# Mutating the interface of a minibinder against ribosomal protein eL38

The target was large ribosomal subunit protein eL38 from Amniota, and the binder was a 77-residue minibinder.

Target sequence: PPVSWGWGVGAVVRAQAVVRALSLCFAFQPRKIEEIKDFLLTARRKDAKSVKIKKNKDNVKFKVRCSRYLYTLVITDKEKAEKLKQSLPPGLAVKELK

Starting binder sequence: GPEEAKERVRRELIREIIRMMENGMYSYKLISDLANLLGVSYDELEENYKKIMEEKMLKLSDEKWDKVLDILEKFLQ

Structure prediction before any mutation:
């Protein structure tokens, strides 16, 4: 077999172009969710698949998986976080992470 | 040399994918396809992406790296 198997210069150039394109994608970031009501609206979307909840020392993060993006709401008030958890759509899969 | 350039760009890709996952900048299909390629579940990749990307991506064959590029290019369309 040839001494230079696999990735040649063309593949490296292709990969470099993908790196640049991914970096440019951050210009198209979805609007951040900053309010509980906006998170609930997002969780009610037809393409919402699940919610993951992680309780950290100083906050609680709620993440809703939609088809195109993963949306995050960060709540520092533990009472509001518990209230949000209980307000999630009943048919939506919810997982609490450790 | 050429091997160094290959390793450098692959590490850059890993870094960008991690950044995308930190910011929620990925579709369900992107992570589903990458998880299949890496032999892990969707949830395992989504929850532990830093560890999995660093441990498994650098060990991928050139053929599988071509598939990584295919997956990323589809996401970019």
């Amino acid at each position: 077999p040839p001494v230079s198997w696999g990735w040649g210069v063309g593949a490296v150039v292709r990969a470099q172009a993908v790196v640049r394109a991914l970096s440019l994608c951050f210009a198209f970031q979805p609007r951040k969710i900053e309010e509980i009501k906006d998170f609930l609206l997002t969780a009610r979307r037809k393409d919402a698949k699940s919610v993951k909840i992680k309780k950290n020392k100083d906050n609680v993060k709620f993440k809703v998986r939609c088809s195109r993006y993963l949306y995050t709401l960060v709540i520092t008030d533990k009472e509001k976080a518990e209230k949000l958890k209980q307000s999630l759509p009943p048919g939506l899969a919810v997982k609490e992470l450790k | 040399g050429p091997e160094e350039a290959k390793e450098r760009v692959r590490r850059e890709l890993i870094r960008e994918i991690i950044r995308m996952m930190e910011n929620g900048m990925y579709s369900y299909k992107l992570i589903s396809d990458l998880a299949n390629l890496l032999g892990v579940s969707y949830d395992e990749l989504e929850e532990n992406y830093k560890k999995i990307m660093e441990e498994k991506m650098l060990k991928l064959s050139d053929e599988k790296w071509d598939k990584v590029l295919d997956i990323l290019e589809k996401f970019l369309q």

All structures and outcomes here were computed, and none was measured in an experiment.

## The binder's C-terminal helix and other helical contacts

The first mutant changed binder Leu69 to Gln, in the C-terminal helix, where the leucine packed against target Trp7, Arg14, Ala15 and Val18. The predicted interface was much less stable, so the starting design remained the running best. Of those four partners, glutamine kept only Ala15. A polar amide was probably a poor fit for this largely nonpolar patch.

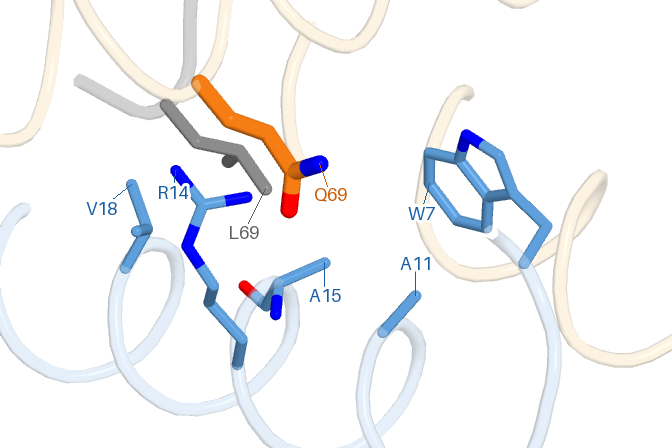
Binder Leu69 to Gln beside target Trp7, Arg14, Ala15 and Val18, with the old side chain gray, the new one orange and the target's residues blue. Here and below, any dashes link polar atoms that lie close in one sampled model; a bond that most other predictions lack is treated as absent in the text.

The next mutant combined binder Arg19 to His, Tyr28 to Phe, Tyr42 to His and Phe75 to Tyr. The original residues touched, respectively, target Phe26; Lys49, Arg65 and Ser67; Arg65; and Leu22. With these mutations, affinity was predicted to fall sharply, and they were dropped. The complex could not be modelled reliably, so no single mutation could be blamed.

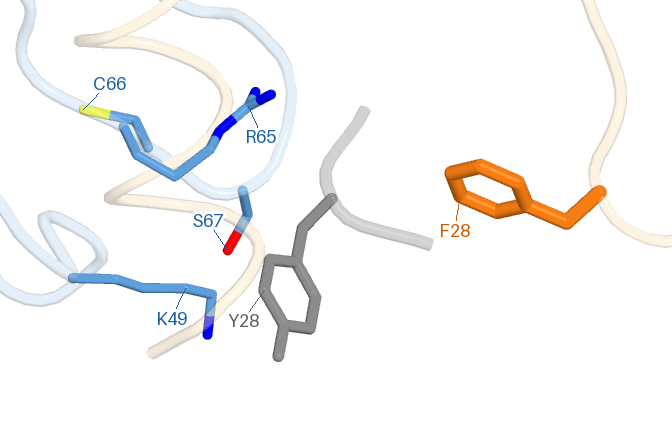
Binder Tyr28 to Phe, laid onto the earlier design's pose, near target Lys49, Arg65 and Ser67.

Binder Phe75, which rested on target Leu22, was then changed to Leu. Predicted binding was weaker, and the phenylalanine stayed. Leu75 left target Leu22 and made a backbone hydrogen bond to target Arg68, while binder Glu47 lost its salt bridges to target Lys52 and Lys95. The smaller side chain may have let the binder settle differently.

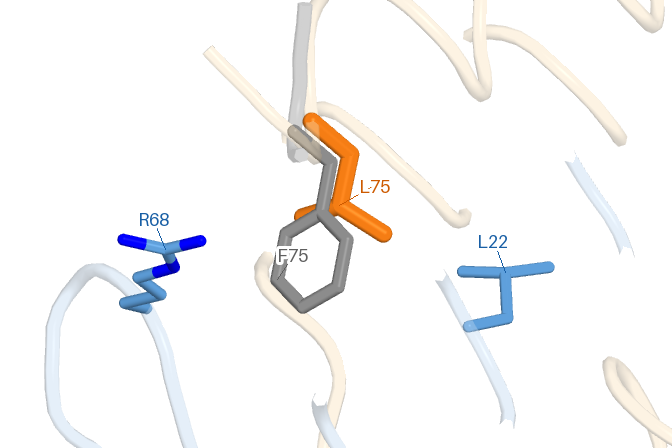
Binder Phe75 to Leu, with target Leu22 and Arg68.

Four binder mutations followed together: Glu12 to Gln, Glu16 to Arg, Glu47 to Arg and Asp62 to Glu. Glu12 touched target Val19, and Glu16 met target Leu22 and Ser23. Glu47 paired with target Lys52 and Lys95, while Asp62 lay against target Gly6 and hydrogen-bonded to Trp7. Modelled binding was severely impaired, and the set was discarded. Gln12 and Arg16 kept the old contacts, but Arg47 had no lasting partner and Glu62 lost the hydrogen bonds. Placing a positive charge beside two lysines was one plausible cause among several.

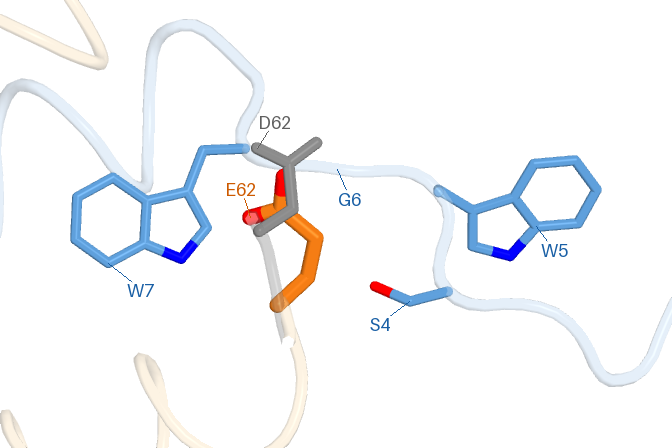
Binder Asp62 to Glu, beside target Ser4, Trp5, Gly6 and Trp7.

## The loop after the first helix and its surroundings

Binder Ser27, a loop residue that packed against target Arg68 and shared a backbone hydrogen bond with it, was changed to Tyr. The computed interface was less stable, so the serine was retained. Tyrosine preserved both contacts and added another hydrogen bond to target Arg68, which left the decline unexplained.

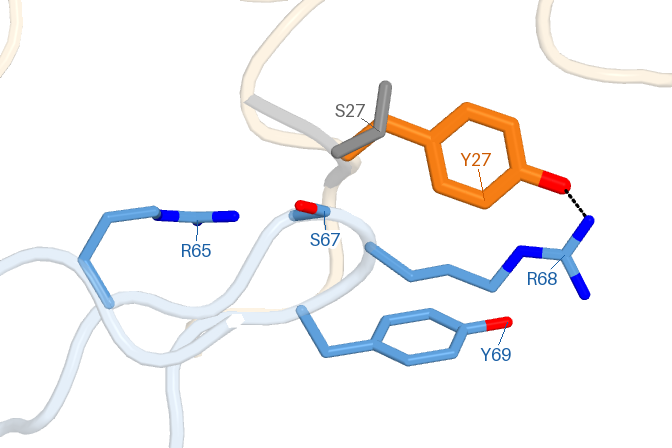
Binder Ser27 to Tyr, near target Arg65, Ser67, Arg68 and Tyr69.

Next came binder Tyr28 to Met, in the second helix. The tyrosine lay against target Lys49 and Arg65, with a backbone hydrogen bond to Ser67. With methionine, affinity was expected to hold about steady, and the running best did not change. The packing survived although the hydrogen bond did not, suggesting that the aromatic ring was dispensable.

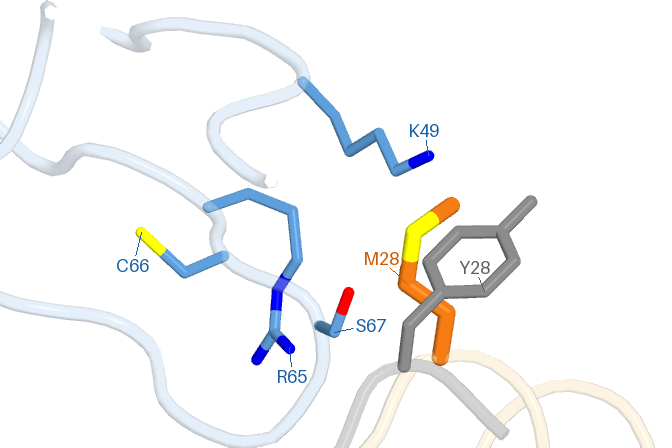
Binder Tyr28 to Met, near target Lys49, Arg65 and Ser67.

Another mutant joined binder Arg10 to Phe, Leu13 to Phe, Tyr26 to Arg and Glu73 to Asp. Arg10 touched target Trp7, and Leu13 touched target Val18 and Val19. Tyr26 contacted target Arg65 and Leu70, while Glu73 formed a salt bridge with target Arg14 and packed on Val18. Predicted binding was far weaker, and none was kept. No dependable arrangement of the two chains emerged, so the cause could not be traced.

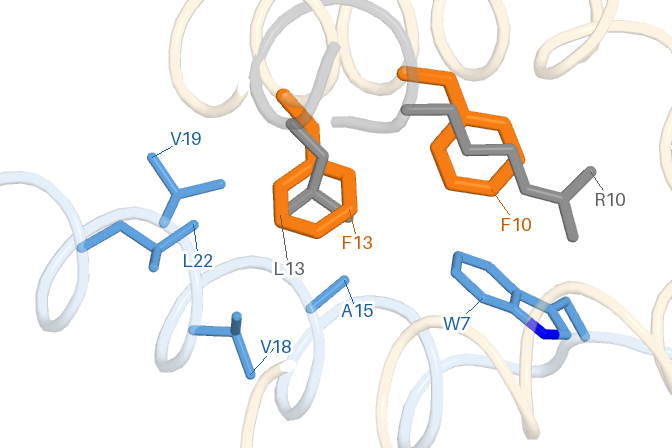
Binder Leu13 to Phe and Arg10 to Phe, laid onto the earlier design's pose, with target Trp7, Val18, Val19 and Leu22.

Binder Glu12 to Lys, Arg19 to Val, Tyr26 to Met and Tyr28 to Asp were then tried together. Glu12 and Arg19 rested on target Val19 and Phe26, respectively. Tyr26 lay against target Arg65 and Leu70, and Tyr28 against target Lys49 and Arg65. Modelled binding was greatly improved, and this mutant became the running best.

Binder Lys12 and Val19 kept their predecessors' partners, while Met26 retained only a backbone hydrogen bond to target Arg65. Asp28 formed a new salt bridge with target Lys49 and held the backbone bond to target Ser67. An acid plausibly suited this basic region, but no mutant isolated its contribution.

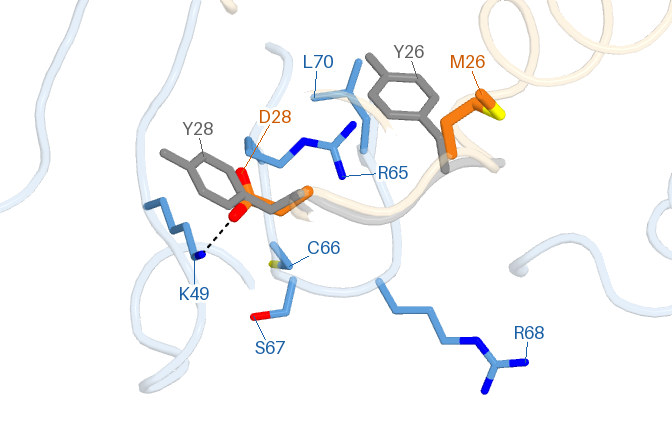
Binder Tyr28 to Asp and Tyr26 to Met, with target Lys49, Arg65, Ser67, Arg68 and Leu70.

On this new background, binder Met26, with its backbone bond to target Arg65, was changed to His. The predicted interface was much less stable, and methionine stayed. Histidine added a second hydrogen bond to target Arg65 and touched Leu70, while binder Glu73 lost its packing on target Arg14. The local gains did not explain the result, though a polar ring may have been costly to bury here.

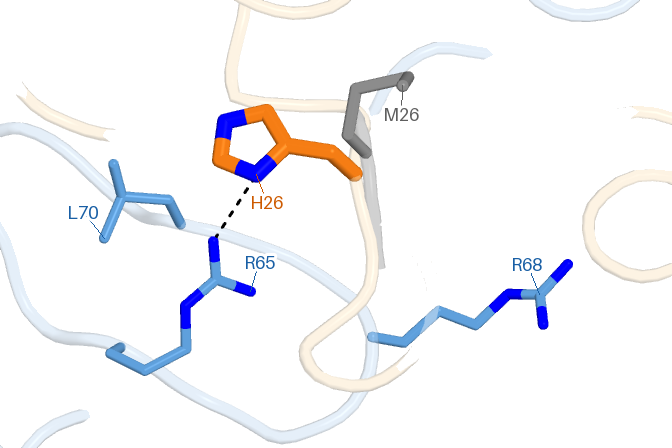
Binder Met26 to His, near target Arg65, Arg68 and Leu70.

## Around the target's Trp7 and basic residues

The next mutant carried binder Lys6 to Trp, Asp43 to Tyr, Glu46 to Tyr and Asp62 to Leu. Lys6 and Asp62 both contacted target Trp7. Asp43 formed salt bridges with target Lys52 and Lys95, and Glu46 with target Lys52 and Arg65. Affinity was predicted to drop steeply, and the mutant was set aside. It gave no trustworthy model of the complex. Removing three acids from a binder facing a basic target may have contributed, but the effects could not be separated.

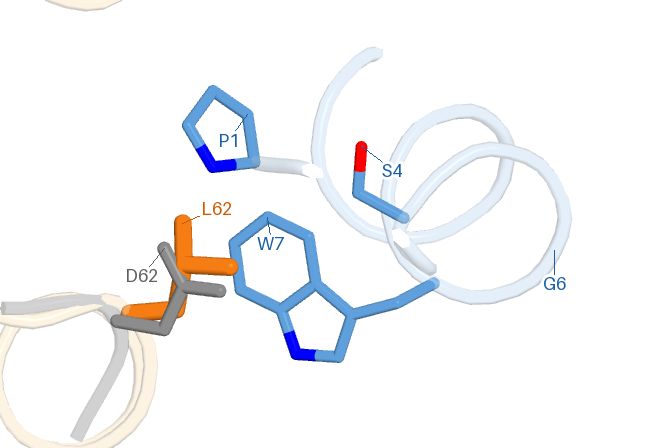
Binder Asp62 to Leu, with target Pro1, Ser4, Gly6 and Trp7.

Binder Arg10, which packed against target Trp7 from the first helix, was changed to Gly. Computed binding was much weaker, so arginine was kept. Glycine made no persistent contact, and binder Leu13 lost touch with target Val18. The mutation probably both uncovered the tryptophan and loosened the helix, as glycine tends to do.

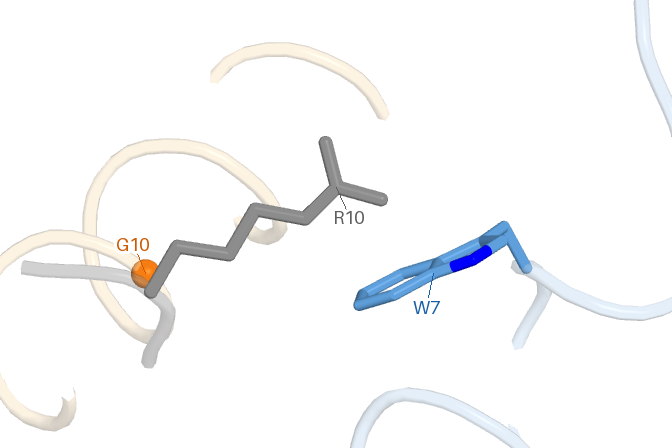
Binder Arg10 to Gly, beside target Trp7.

Binder Glu73 to Tyr replaced a residue that packed on target Arg14 and Val18 and formed a salt bridge with the arginine. Predicted binding was badly impaired, and the mutation was rejected. Tyrosine still touched both residues but could not supply the salt bridge, suggesting that a well-placed negative charge mattered more than bulk.

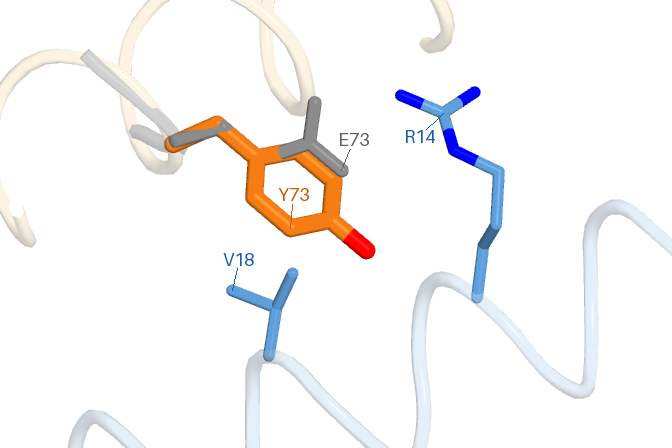
Binder Glu73 to Tyr, with target Arg14 and Val18.

## Along the target's helix

Binder Met26, whose only contact was the backbone bond to target Arg65, was changed to Phe. The modelled interface was more stable, and this mutant became the running best. Phenylalanine kept that bond and reached target Leu22, although binder Phe75 lost its own contact with that leucine. A fully nonpolar ring probably suited this spot better than flexible methionine or polar histidine.

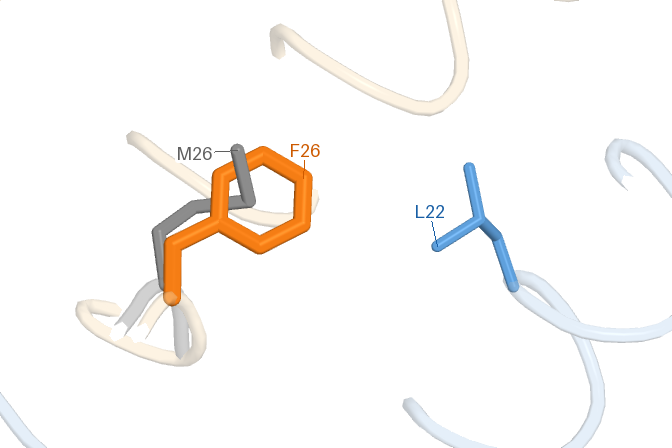
Binder Met26 to Phe, beside target Leu22.

Binder Glu16 to Arg was then tried alone. The glutamate packed against target Leu22 and hydrogen-bonded to Ser23. With arginine, affinity was expected to fall sharply, so the glutamate stayed. Both contacts persisted, but binder Phe26 no longer touched target Leu22. The longer side chain may have disturbed that packing, or its charge may have suited the basic target poorly.

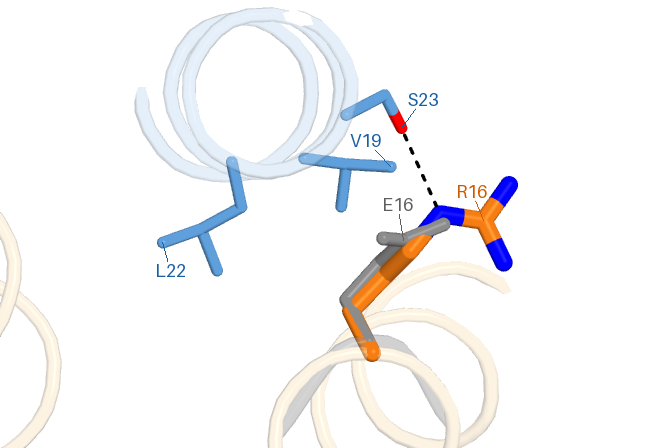
Binder Glu16 to Arg, with target Val19, Leu22 and Ser23.

Binder Leu13, lying against target Val18 and Val19, was shortened to Ala. Predicted binding was about the same, and the running best kept its leucine. Alanine only grazed target Val19, so the leucine's packing apparently contributed little, or its loss was offset by alanine's preference for helices.

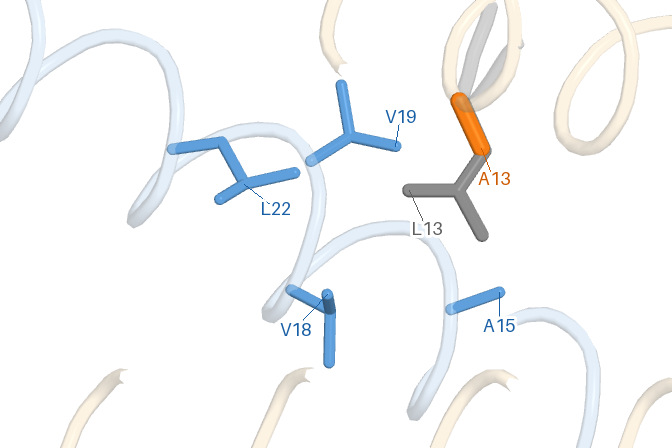
Binder Leu13 to Ala, near target Ala15, Val18, Val19 and Leu22.

One turn earlier, binder Val9, which touched target Ala15 and Gln16, was changed to Phe. Computed binding was heavily impaired, and valine was retained. The ring met target Val12 and Gln16, while binder Leu13 lost target Val18 and binder Glu16 and Phe26 both lost target Leu22. It was probably too large and shifted the helices against each other.

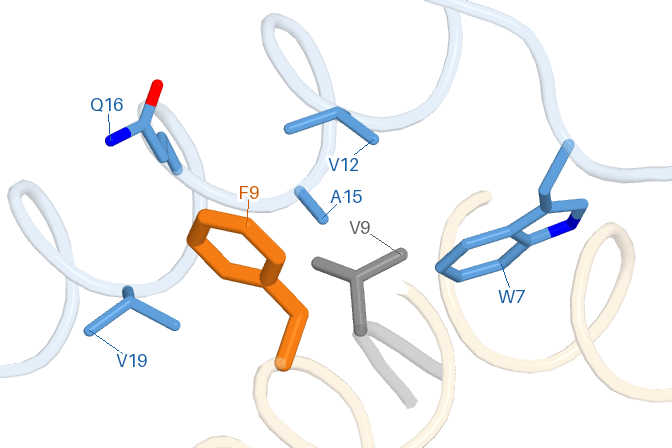
Binder Val9 to Phe, with target Val12, Ala15, Gln16 and Val19.

Binder Leu69, nestled among target Trp7, Arg14, Ala15 and Val18, was changed to Lys. The predicted interface was far less stable, so leucine stayed. Lysine lost that packing and brought a positive charge close to target Arg14. Together with the glutamine mutant, this pointed to a need for a nonpolar side chain.

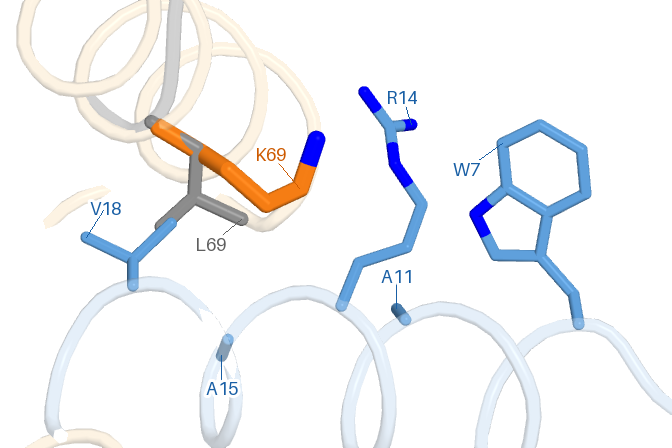
Binder Leu69 to Lys, among target Trp7, Arg14, Ala15 and Val18.

Binder Asp66, hydrogen-bonded to target Trp7, was lengthened to Glu. Affinity was predicted to remain roughly level, and the running best was unchanged. Glutamate only brushed target Trp7 and Arg14, which suggested that this hydrogen bond was not essential.

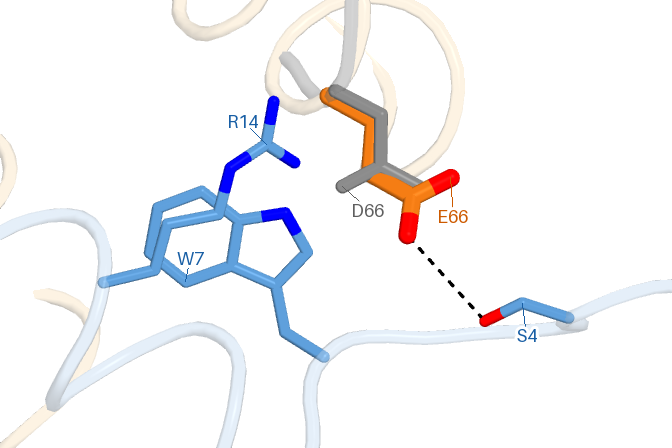
Binder Asp66 to Glu, near target Ser4, Trp7 and Arg14.

A further mutant combined binder Leu13 to Ile, Glu16 to Gln, Gly24 to Lys and Asp66 to Met. Leu13 touched target Val18 and Val19, and Glu16 met target Leu22 and Ser23. Gly24 shared a backbone hydrogen bond with target Leu70, and Asp66 bonded to target Trp7. Modelled binding was much weaker, and the set was dropped.

Ile13 kept only target Val19, Gln16 added contacts with target Val19 and Phe26, and Met66 packed on target Trp7 and Ala11. Lys24 had no stable partner, and binder Phe26 lost both its contacts. The loop may have needed glycine's backbone freedom, though that mutation was not tested alone.

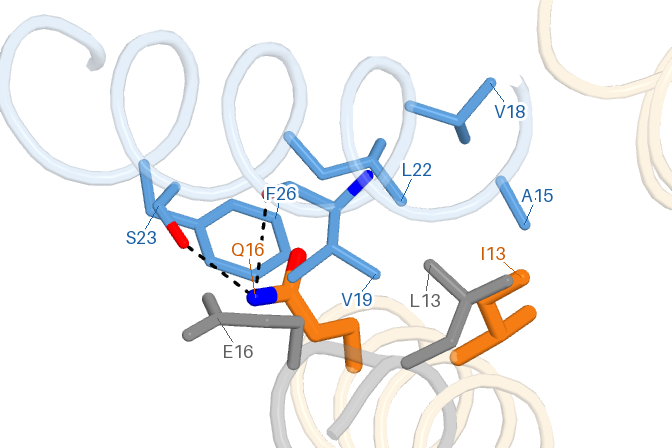
Binder Glu16 to Gln and Leu13 to Ile, with target Val18, Val19, Leu22, Ser23 and Phe26.

## The complete interface

The best design overall carried binder Glu12 to Lys, Arg19 to Val, Tyr26 to Phe (by way of Met) and Tyr28 to Asp. Its interface was modelled with confidence, and it was predicted to bind far better than the starting design.

Final binder sequence: GPEEAKERVRRKLIREIIVMMENGMFSDKLISDLANLLGVSYDELEENYKKIMEEKMLKLSDEKWDKVLDILEKFLQ

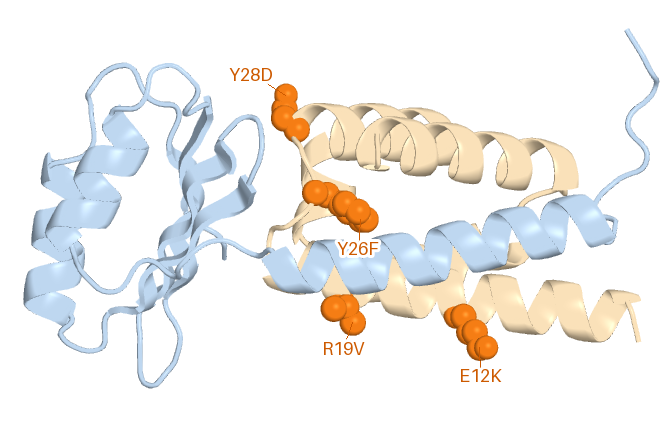
The whole final complex, with the target pale blue, the binder pale orange and side chains that differ from the start as orange spheres.

Along the target's helix, the predictions favored well-fitted nonpolar side chains on the binder: a small Val9 against target Ala15, Leu69 between target Trp7 and Val18, and Phe26 against target Leu22. They also favored keeping binder Arg10 on target Trp7, Glu16 beside target Ser23, and Phe75 over leucine.

Opposite the target's positive charges, they favored acids. The clearest case was binder Glu73 against target Arg14. Binder Asp28 facing target Lys49, and Asp43, Glu46 and Glu47 facing target Lys52, Arg65 and Lys95, fitted the same pattern, although those acids were only introduced or removed alongside other mutations. The binder's loop met the target through backbone hydrogen bonds, including those from Gly24 and Phe26, while binder positions 13 and 66 tolerated Ala and Glu, respectively.

The predictions argued against polar or charged residues at binder position 69, bulky rings at 9 and 27, glycine at 10, arginine at 16, histidine at 26 and an uncharged ring at 73. They favored matching the size and charge of each site while preserving neighboring contacts, over simply adding hydrogen bonds.